The target is a YCII-related domain-containing protein from Pseudomonadota, possibly just one domain of it. The binding site spans helical turns, loops and a strand, mixing hydrophobic side chains with acidic ones and exposed backbone groups.

Target sequence: MGEGMLFAIRFTDHPSEYNVRKQYLNPHLDWLKQKRGVVLAAGSLREKHNDQPVGALWVVKADHEEEALSIFSDDPFWIHDLRASVEVLSWNLAFEDMLNG

Starting minibinder, 91 residues: GPFDLAGMTPEEVVAVKEELRRALERNPIPENLARLKEFIPALSVVAALKQMAAPNEPEVRDYVRRAKKIQREAVAIAKKYERIIAELAAR

Computed backbone of the complex, before any changes:
């Protein structure tokens, strides 16, 4: 039985840090692969009419908010200061198997 | 957790990281590595909570920037001593 709670993590990125994103994208993707089972979904966000990402939205499994915040503690994007802000909110599925497609 | 970083200045947080680094340098054992690995998420939580509460305050932006630098350094130290400890265990 998987009993962990789900949290949405919303990041915004510093608009001028395109070099950080370019430099650390591959290490970041490798990091995300190591977090399978904990980071259940991760995707970049873009504004309409702009291909440059402005942030990210993740869904993570954690027992409480502090655990969710600790998950990205060694993410290359976090430690190299790409993220300008972070929000964490509990995330409740409308029904249990909704993500199974 | 084992670290109460929330009330510390960035300089005090650097001192904690340096104490953990020196402990590993003197005695590269799994227990000392584990303490450093606990420090990293503890600092992340403090920095993330401050950034969530007031992302545009200059004092918070400065703290978070400095905390992330300390985290980068701590992650590098942890990677170094993971290799050293693994090599010693294989001998």
């Amino acid at each position: 039985m998987g009993e962990g709670m789900l949290f949405a993590i919303r990041f915004t990125d510093h608009p001028s840090e395109y070099n950080v994103r370019k430099q650390y994208l591959n290490p970041h993707l490798d990091w995300l692969k190591q977090k399978r089972g904990v980071v259940l979904a991760a995707g970049s966000l873009r504004e309409k009419h702009n291909d440059q990402p402005v942030g990210a939205l993740w869904v993570v499994k954690a027992d409480h908010e502090e655990e969710a915040l600790s998950i990205f503690s060694d993410d290359p994007f976090w430690i190299h200061d790409l993220r300008a802000s972070v929000e964490v909110l509990s995330w409740n599925l409308a029904f249990e198997d909704m993500l199974n497609g | 957790g084992p670290f109460d970083l929330a009330g510390m200045t960035p300089e005090e947080v650097v001192a904690v990281k340096e104490e953990l680094r020196r402990a590993l340098e003197r005695n590269p054992i799994p227990e000392n590595l584990a303490r450093l690995k606990e420090f990293i998420p503890a600092l992340s939580v403090v920095a993330a909570l401050k950034q969530m509460a007031a992302p545009n305050e200059p004092e918070v932006r400065d703290y978070v920037r400095r905390a992330k630098k300390i985290q980068r350094e701590a992650v590098a130290i942890a990677k170094k001593y993971e290799r050293i400890i693994a090599e010693l265990a294989a001998r």

The binder meets this site with helices 2 and 3. Every structure here is predicted, and every outcome is inferred from those structures, not measured. Each candidate is made from, and compared with, the best design so far, called the template. Residues belong to the binder unless assigned to the target.

## Candidate 1

What does p.Met52His do in helix 2?

Prediction: Computed binding goes down sharply. Met52 rests against target Leu69 and Val86, whereas the mutant cannot be placed reliably. A rigid, polar ring probably suits this hydrophobic patch less than flexible methionine.

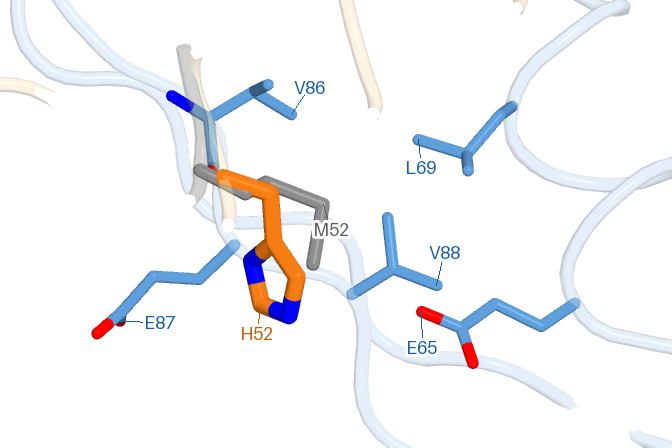
The p.Met52His mutation, old side chain gray and new orange, with target Glu65, Leu69, Val86, Glu87 and Val88 in blue. Only one of the repeated predictions is pictured each time, with dashes for its possible hydrogen bonds; the discussion ignores those that don't recur across predictions.

## Candidate 2

How does p.Arg72Ser in helix 3 fare?

Prediction: The candidate is predicted to bind more weakly. Arg72 hydrogen-bonds to the backbone of target Ile79 and lies against target Ile79 and His80. Serine keeps only the packing with target Ile79, so the lost contacts may explain the decline.

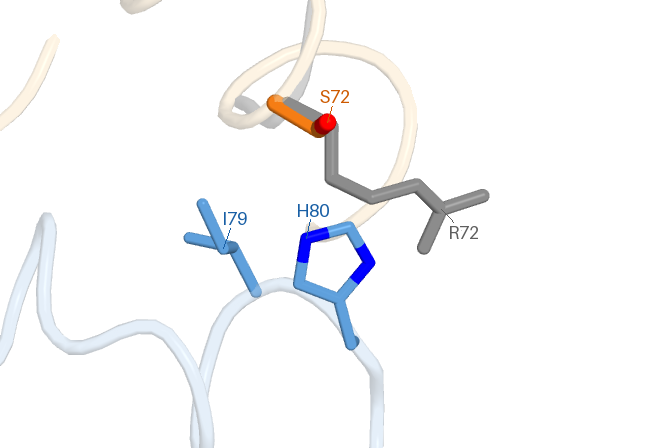
The p.Arg72Ser mutation beside target Ile79 and His80.

## Candidate 3

What follows from p.Arg61Leu + p.Gln71Pro, both in helix 3?

Prediction: The pair is predicted to be very damaging. Arg61 only grazes target His14, while Gln71 hydrogen-bonds to target Trp78 and the backbone of target Ser73. No dependable complex emerges for the mutant. Proline may disrupt the helix, but the two effects cannot be separated.

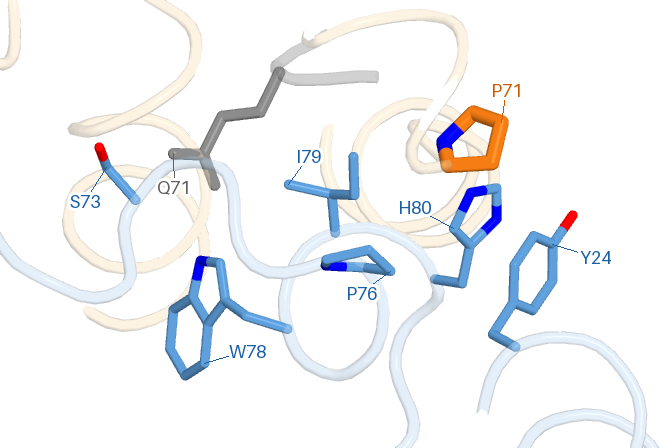
The p.Gln71Pro mutation, overlaid on the template's pose, with target residues including Ser73, Trp78 and Ile79.

## Candidate 4

What about p.Gln71Tyr alone?

Prediction: Computed binding falls steeply. Tyrosine replaces the amide that bonds to target Ser73 and Trp78, and the binder's placement becomes uncertain. The large, rigid ring may not fit this space.

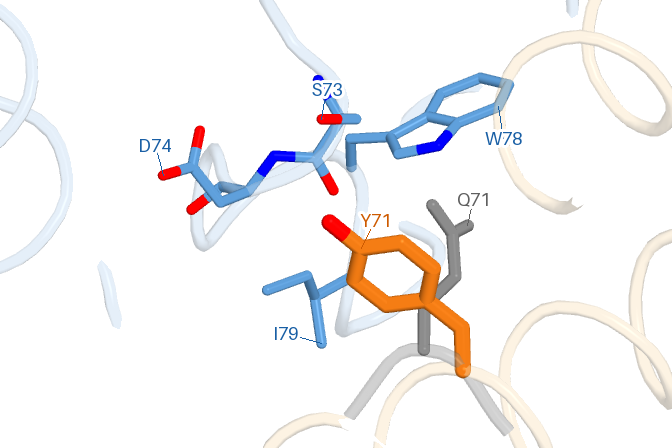
The p.Gln71Tyr mutation near target Ser73, Asp74, Trp78 and Ile79.

## Candidate 5

How does the loop mutation p.Asn27Asp affect binding?

Prediction: It is predicted to be harmless, with no clear gain, and is not kept. Neither residue makes lasting contact with the target, which probably explains why the added charge matters little.

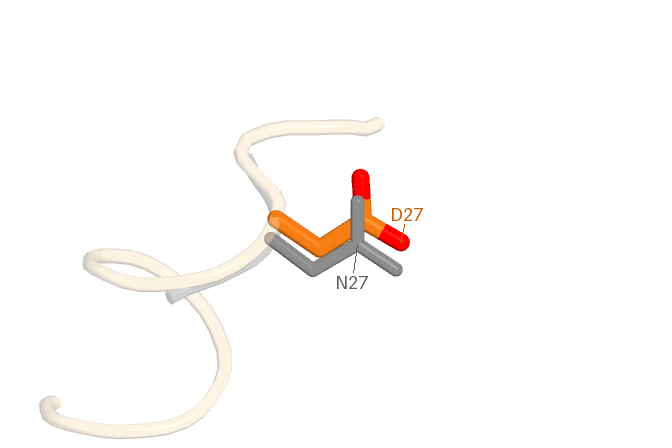
The p.Asn27Asp mutation, with no target residue close enough to draw.

## Candidate 6

What happens with p.Ala48Gln in helix 2?

Prediction: The candidate is predicted to bind far more weakly. Ala48 nestles against target Leu69, Phe72 and Trp78, and with glutamine no trustworthy arrangement is found. This hydrophobic hollow probably has little room for a longer, polar side chain.

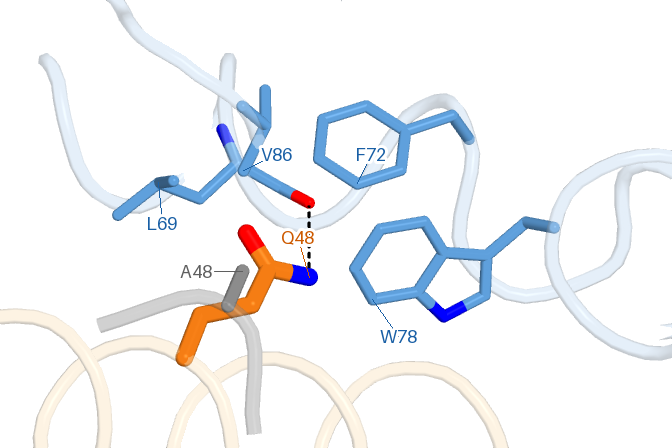
The p.Ala48Gln mutation among target Leu69, Phe72, Trp78 and Val86.

## Candidate 7

What is the effect of p.Pro2Glu + p.Leu49Arg?

Prediction: Computed binding goes up, and both mutations enter the template. Loop position 2 has no stable target contact before or after. In helix 2, Arg49 leans on target Leu69 as leucine does. Ala48 and Met52 lose touch with that residue, while Met52 gains target Glu87. Arginine's charge may suit the acidic surroundings, but no new salt bridge appears, and neither mutation can be credited alone.

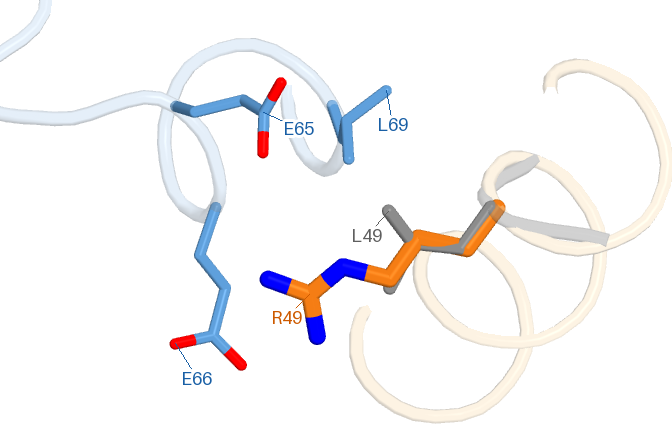
The p.Leu49Arg mutation beside target Glu65, Glu66 and Leu69.

## Candidate 8

What does p.Ala47Val do in helix 2?

Prediction: It is predicted to be advantageous and is carried forward. Alanine hardly reaches target Trp78, whereas valine packs against it, plausibly covering more of the ring. Elsewhere, Arg49 gains a salt bridge to target Glu66 and Val75 reaches target Ile79, while Gln51 and Lys68 lose packing with target Trp78 and Ile79, respectively.

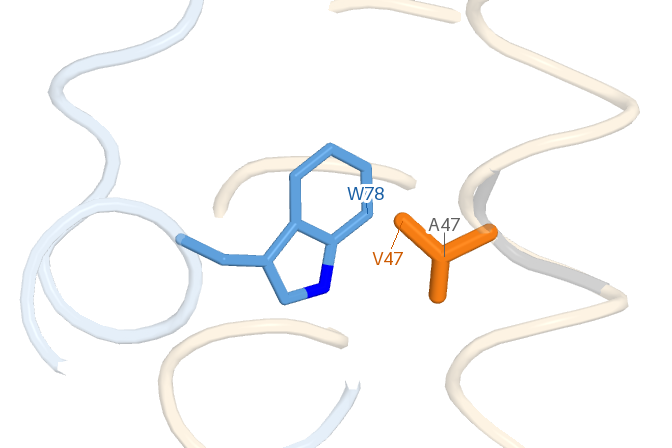
The p.Ala47Val mutation next to target Trp78.

## Candidate 9

How does the charge reversal p.Arg61Asp fare?

Prediction: It is predicted to be harmful. Neither side chain steadily touches the target, although Met52 loses its contact with target Glu87. Repulsion from the acidic target is possible, but the contacts offer no clear explanation.

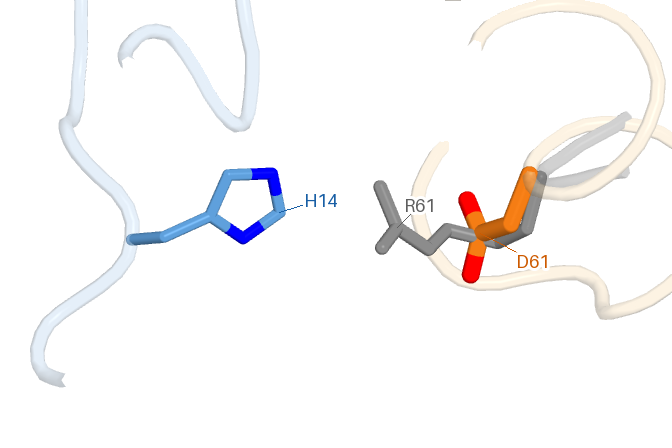
The p.Arg61Asp mutation with target His14.

## Candidate 10

What follows from p.Gln51Glu + p.Pro55Phe, in helix 2 and the following loop?

Prediction: Computed binding drops greatly. Gln51 hydrogen-bonds to the backbone of target Arg83 and Ala84, while glutamate merely skims that stretch. Phe55 loses proline's contact with target Ser85, and the template's bond from Ser44 to target Trp78 also disappears. Glutamate cannot donate hydrogen bonds as glutamine does, which may matter, though either mutation could be responsible.

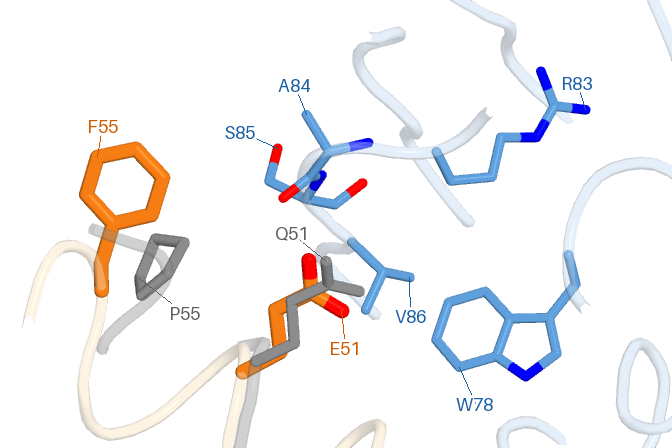
The p.Gln51Glu + p.Pro55Phe pair with target Trp78 and Arg83 through Val86.

## Candidate 11

What about p.Ile29Thr + p.Ser44Val?

Prediction: This candidate is predicted to bind much more weakly. Loop position 29 has no consistent target contact either way. In helix 2, Val44 sits against target Phe72 and Ser73 but lacks serine's hydrogen bond to target Trp78, and Gln71 loses its bond to target Ser73. These losses may outweigh a new salt bridge from Arg49 to target Glu65, although valine is not tested alone.

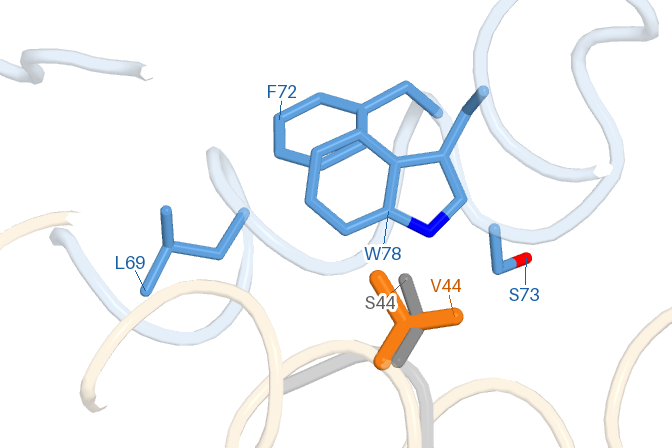
The p.Ser44Val mutation among target Leu69, Phe72, Ser73 and Trp78.

## Candidate 12

How does p.Ile40His + p.Arg61Leu affect binding?

Prediction: Computed binding goes down. In helix 2, His40 keeps isoleucine's contact with target Ser73, bonds to its backbone and reaches target Asp74. Position 61 still has no steady partner. Despite some gains elsewhere, Arg49 loses its salt bridge and Val75 leaves target Asp74 and Ile79. The pair may cost more across the interface than it adds.

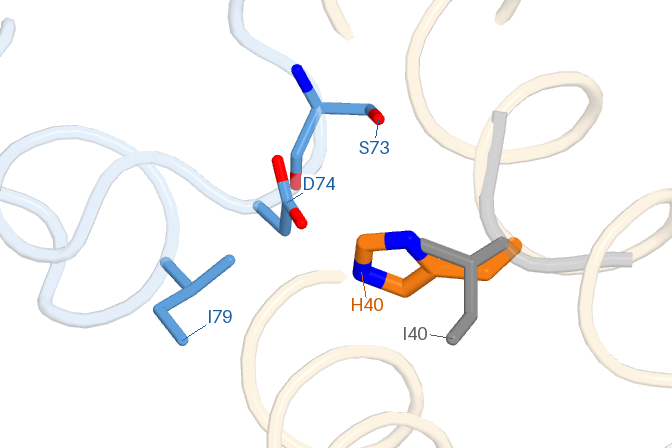
The p.Ile40His mutation near target Ser73, Asp74 and Ile79.

## Candidate 13

What happens with p.Met52Leu + p.Arg61Phe?

Prediction: Together they are predicted to be severely damaging. Met52 touches target Val86 and Glu87, but leucine reaches only the latter, and Phe61 makes no persistent contact. Ala48 also loses target Phe72, and Gln51 its bond to target Arg83. Branched leucine may follow the strand less well than methionine, though Phe61 could contribute.

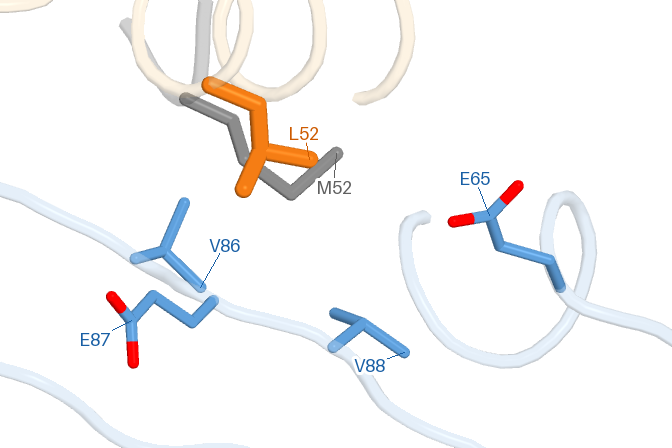
The p.Met52Leu mutation with target Glu65, Val86, Glu87 and Val88.

## Candidate 14

What is the effect of p.Gln71Leu?

Prediction: The candidate is predicted to bind more tightly and becomes the template. Leucine trades glutamine's hydrogen bonds to target Ser73 and Trp78 for packing against target Ile79, while Ser44 gains a bond to target Ser73. Glutamine's bonds thus seem dispensable, suggesting that proline and tyrosine suffer from their shapes instead.

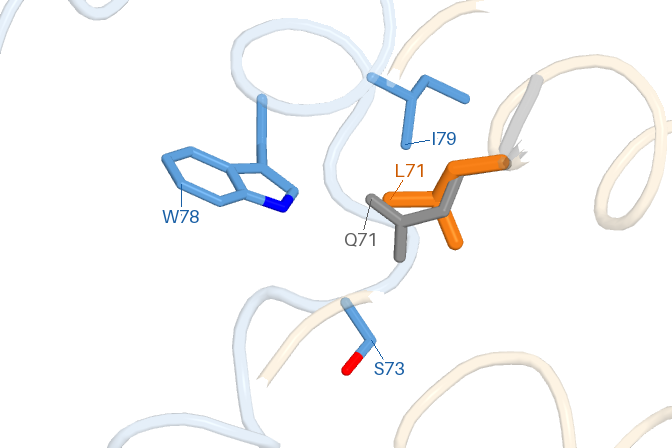
The p.Gln71Leu mutation beside target Ser73, Trp78 and Ile79.

## Candidate 15

How does p.Ile40Asn + p.Ala48Leu fare?

Prediction: The combination is predicted to be harmful. Asn40 only brushes target Ser73, where isoleucine packs. Leu48 adds target Leu69 and Val86 to alanine's contacts, but Ser44 loses its bond to target Ser73, and Val45 and Gln51 each lose a contact. The extra bulk may displace helix 2, though the asparagine could also be at fault.

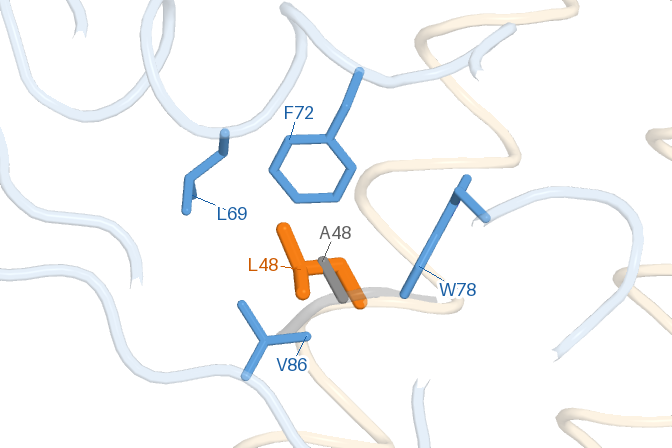
The p.Ala48Leu mutation among target Leu69, Phe72, Trp78 and Val86.

## Candidate 16

What does p.Arg72Thr do?

Prediction: It is predicted to be tolerated, with little change, and the template stays. Unlike serine, threonine retains both the backbone bond to target Ile79 and the packing with target His80. Those contacts appear to matter more than positive charge.

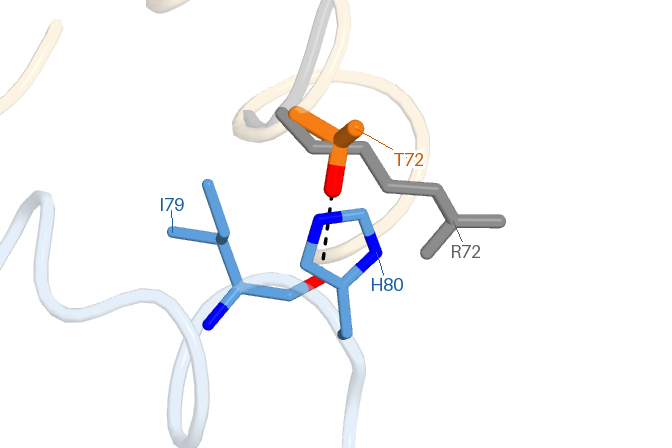
The p.Arg72Thr mutation beside target Ile79 and His80.

## What the target wants

Candidate 14 is the best overall. It carries p.Pro2Glu + p.Ala47Val + p.Leu49Arg + p.Gln71Leu, has a confidently modelled interface, and is predicted to bind far more tightly than the starting design.

Final sequence: GEFDLAGMTPEEVVAVKEELRRALERNPIPENLARLKEFIPALSVVVARKQMAAPNEPEVRDYVRRAKKILREAVAIAKKYERIIAELAAR

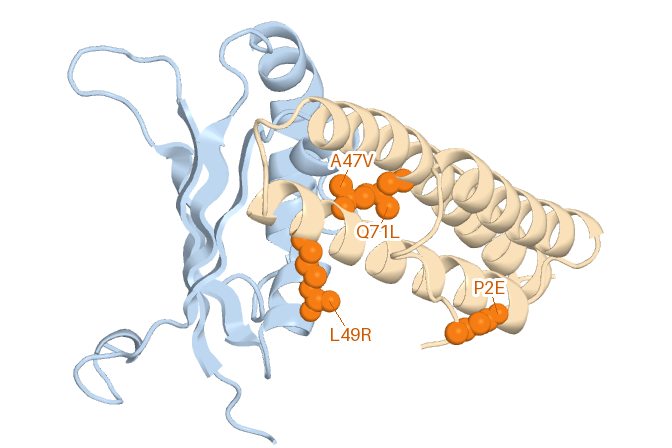
The final complex, target pale blue and binder pale orange, with the mutated side chains as orange spheres.

On helix 2, the predictions favor valine at 47 against target Trp78 and small alanine at 48 against target Phe72 and Trp78. They also favor flexible methionine at 52 against target Val86. Paired mutations give less certain support to hydrogen-bonding Ser44 and Gln51, hydrophobic Ile40, and Arg49 opposite target Glu66.

On helix 3, they favor leucine at 71 against target Ile79, and arginine or threonine at 72 to bond with that residue's backbone. Val45, Lys68 and Val75 also line the interface, but remain untested.

The predictions disfavor histidine at 52, glutamine at 48, aspartate at 61 and tyrosine at 71, and probably also leucine at 48 and proline at 71. They favor added contacts that leave the surrounding interface largely intact.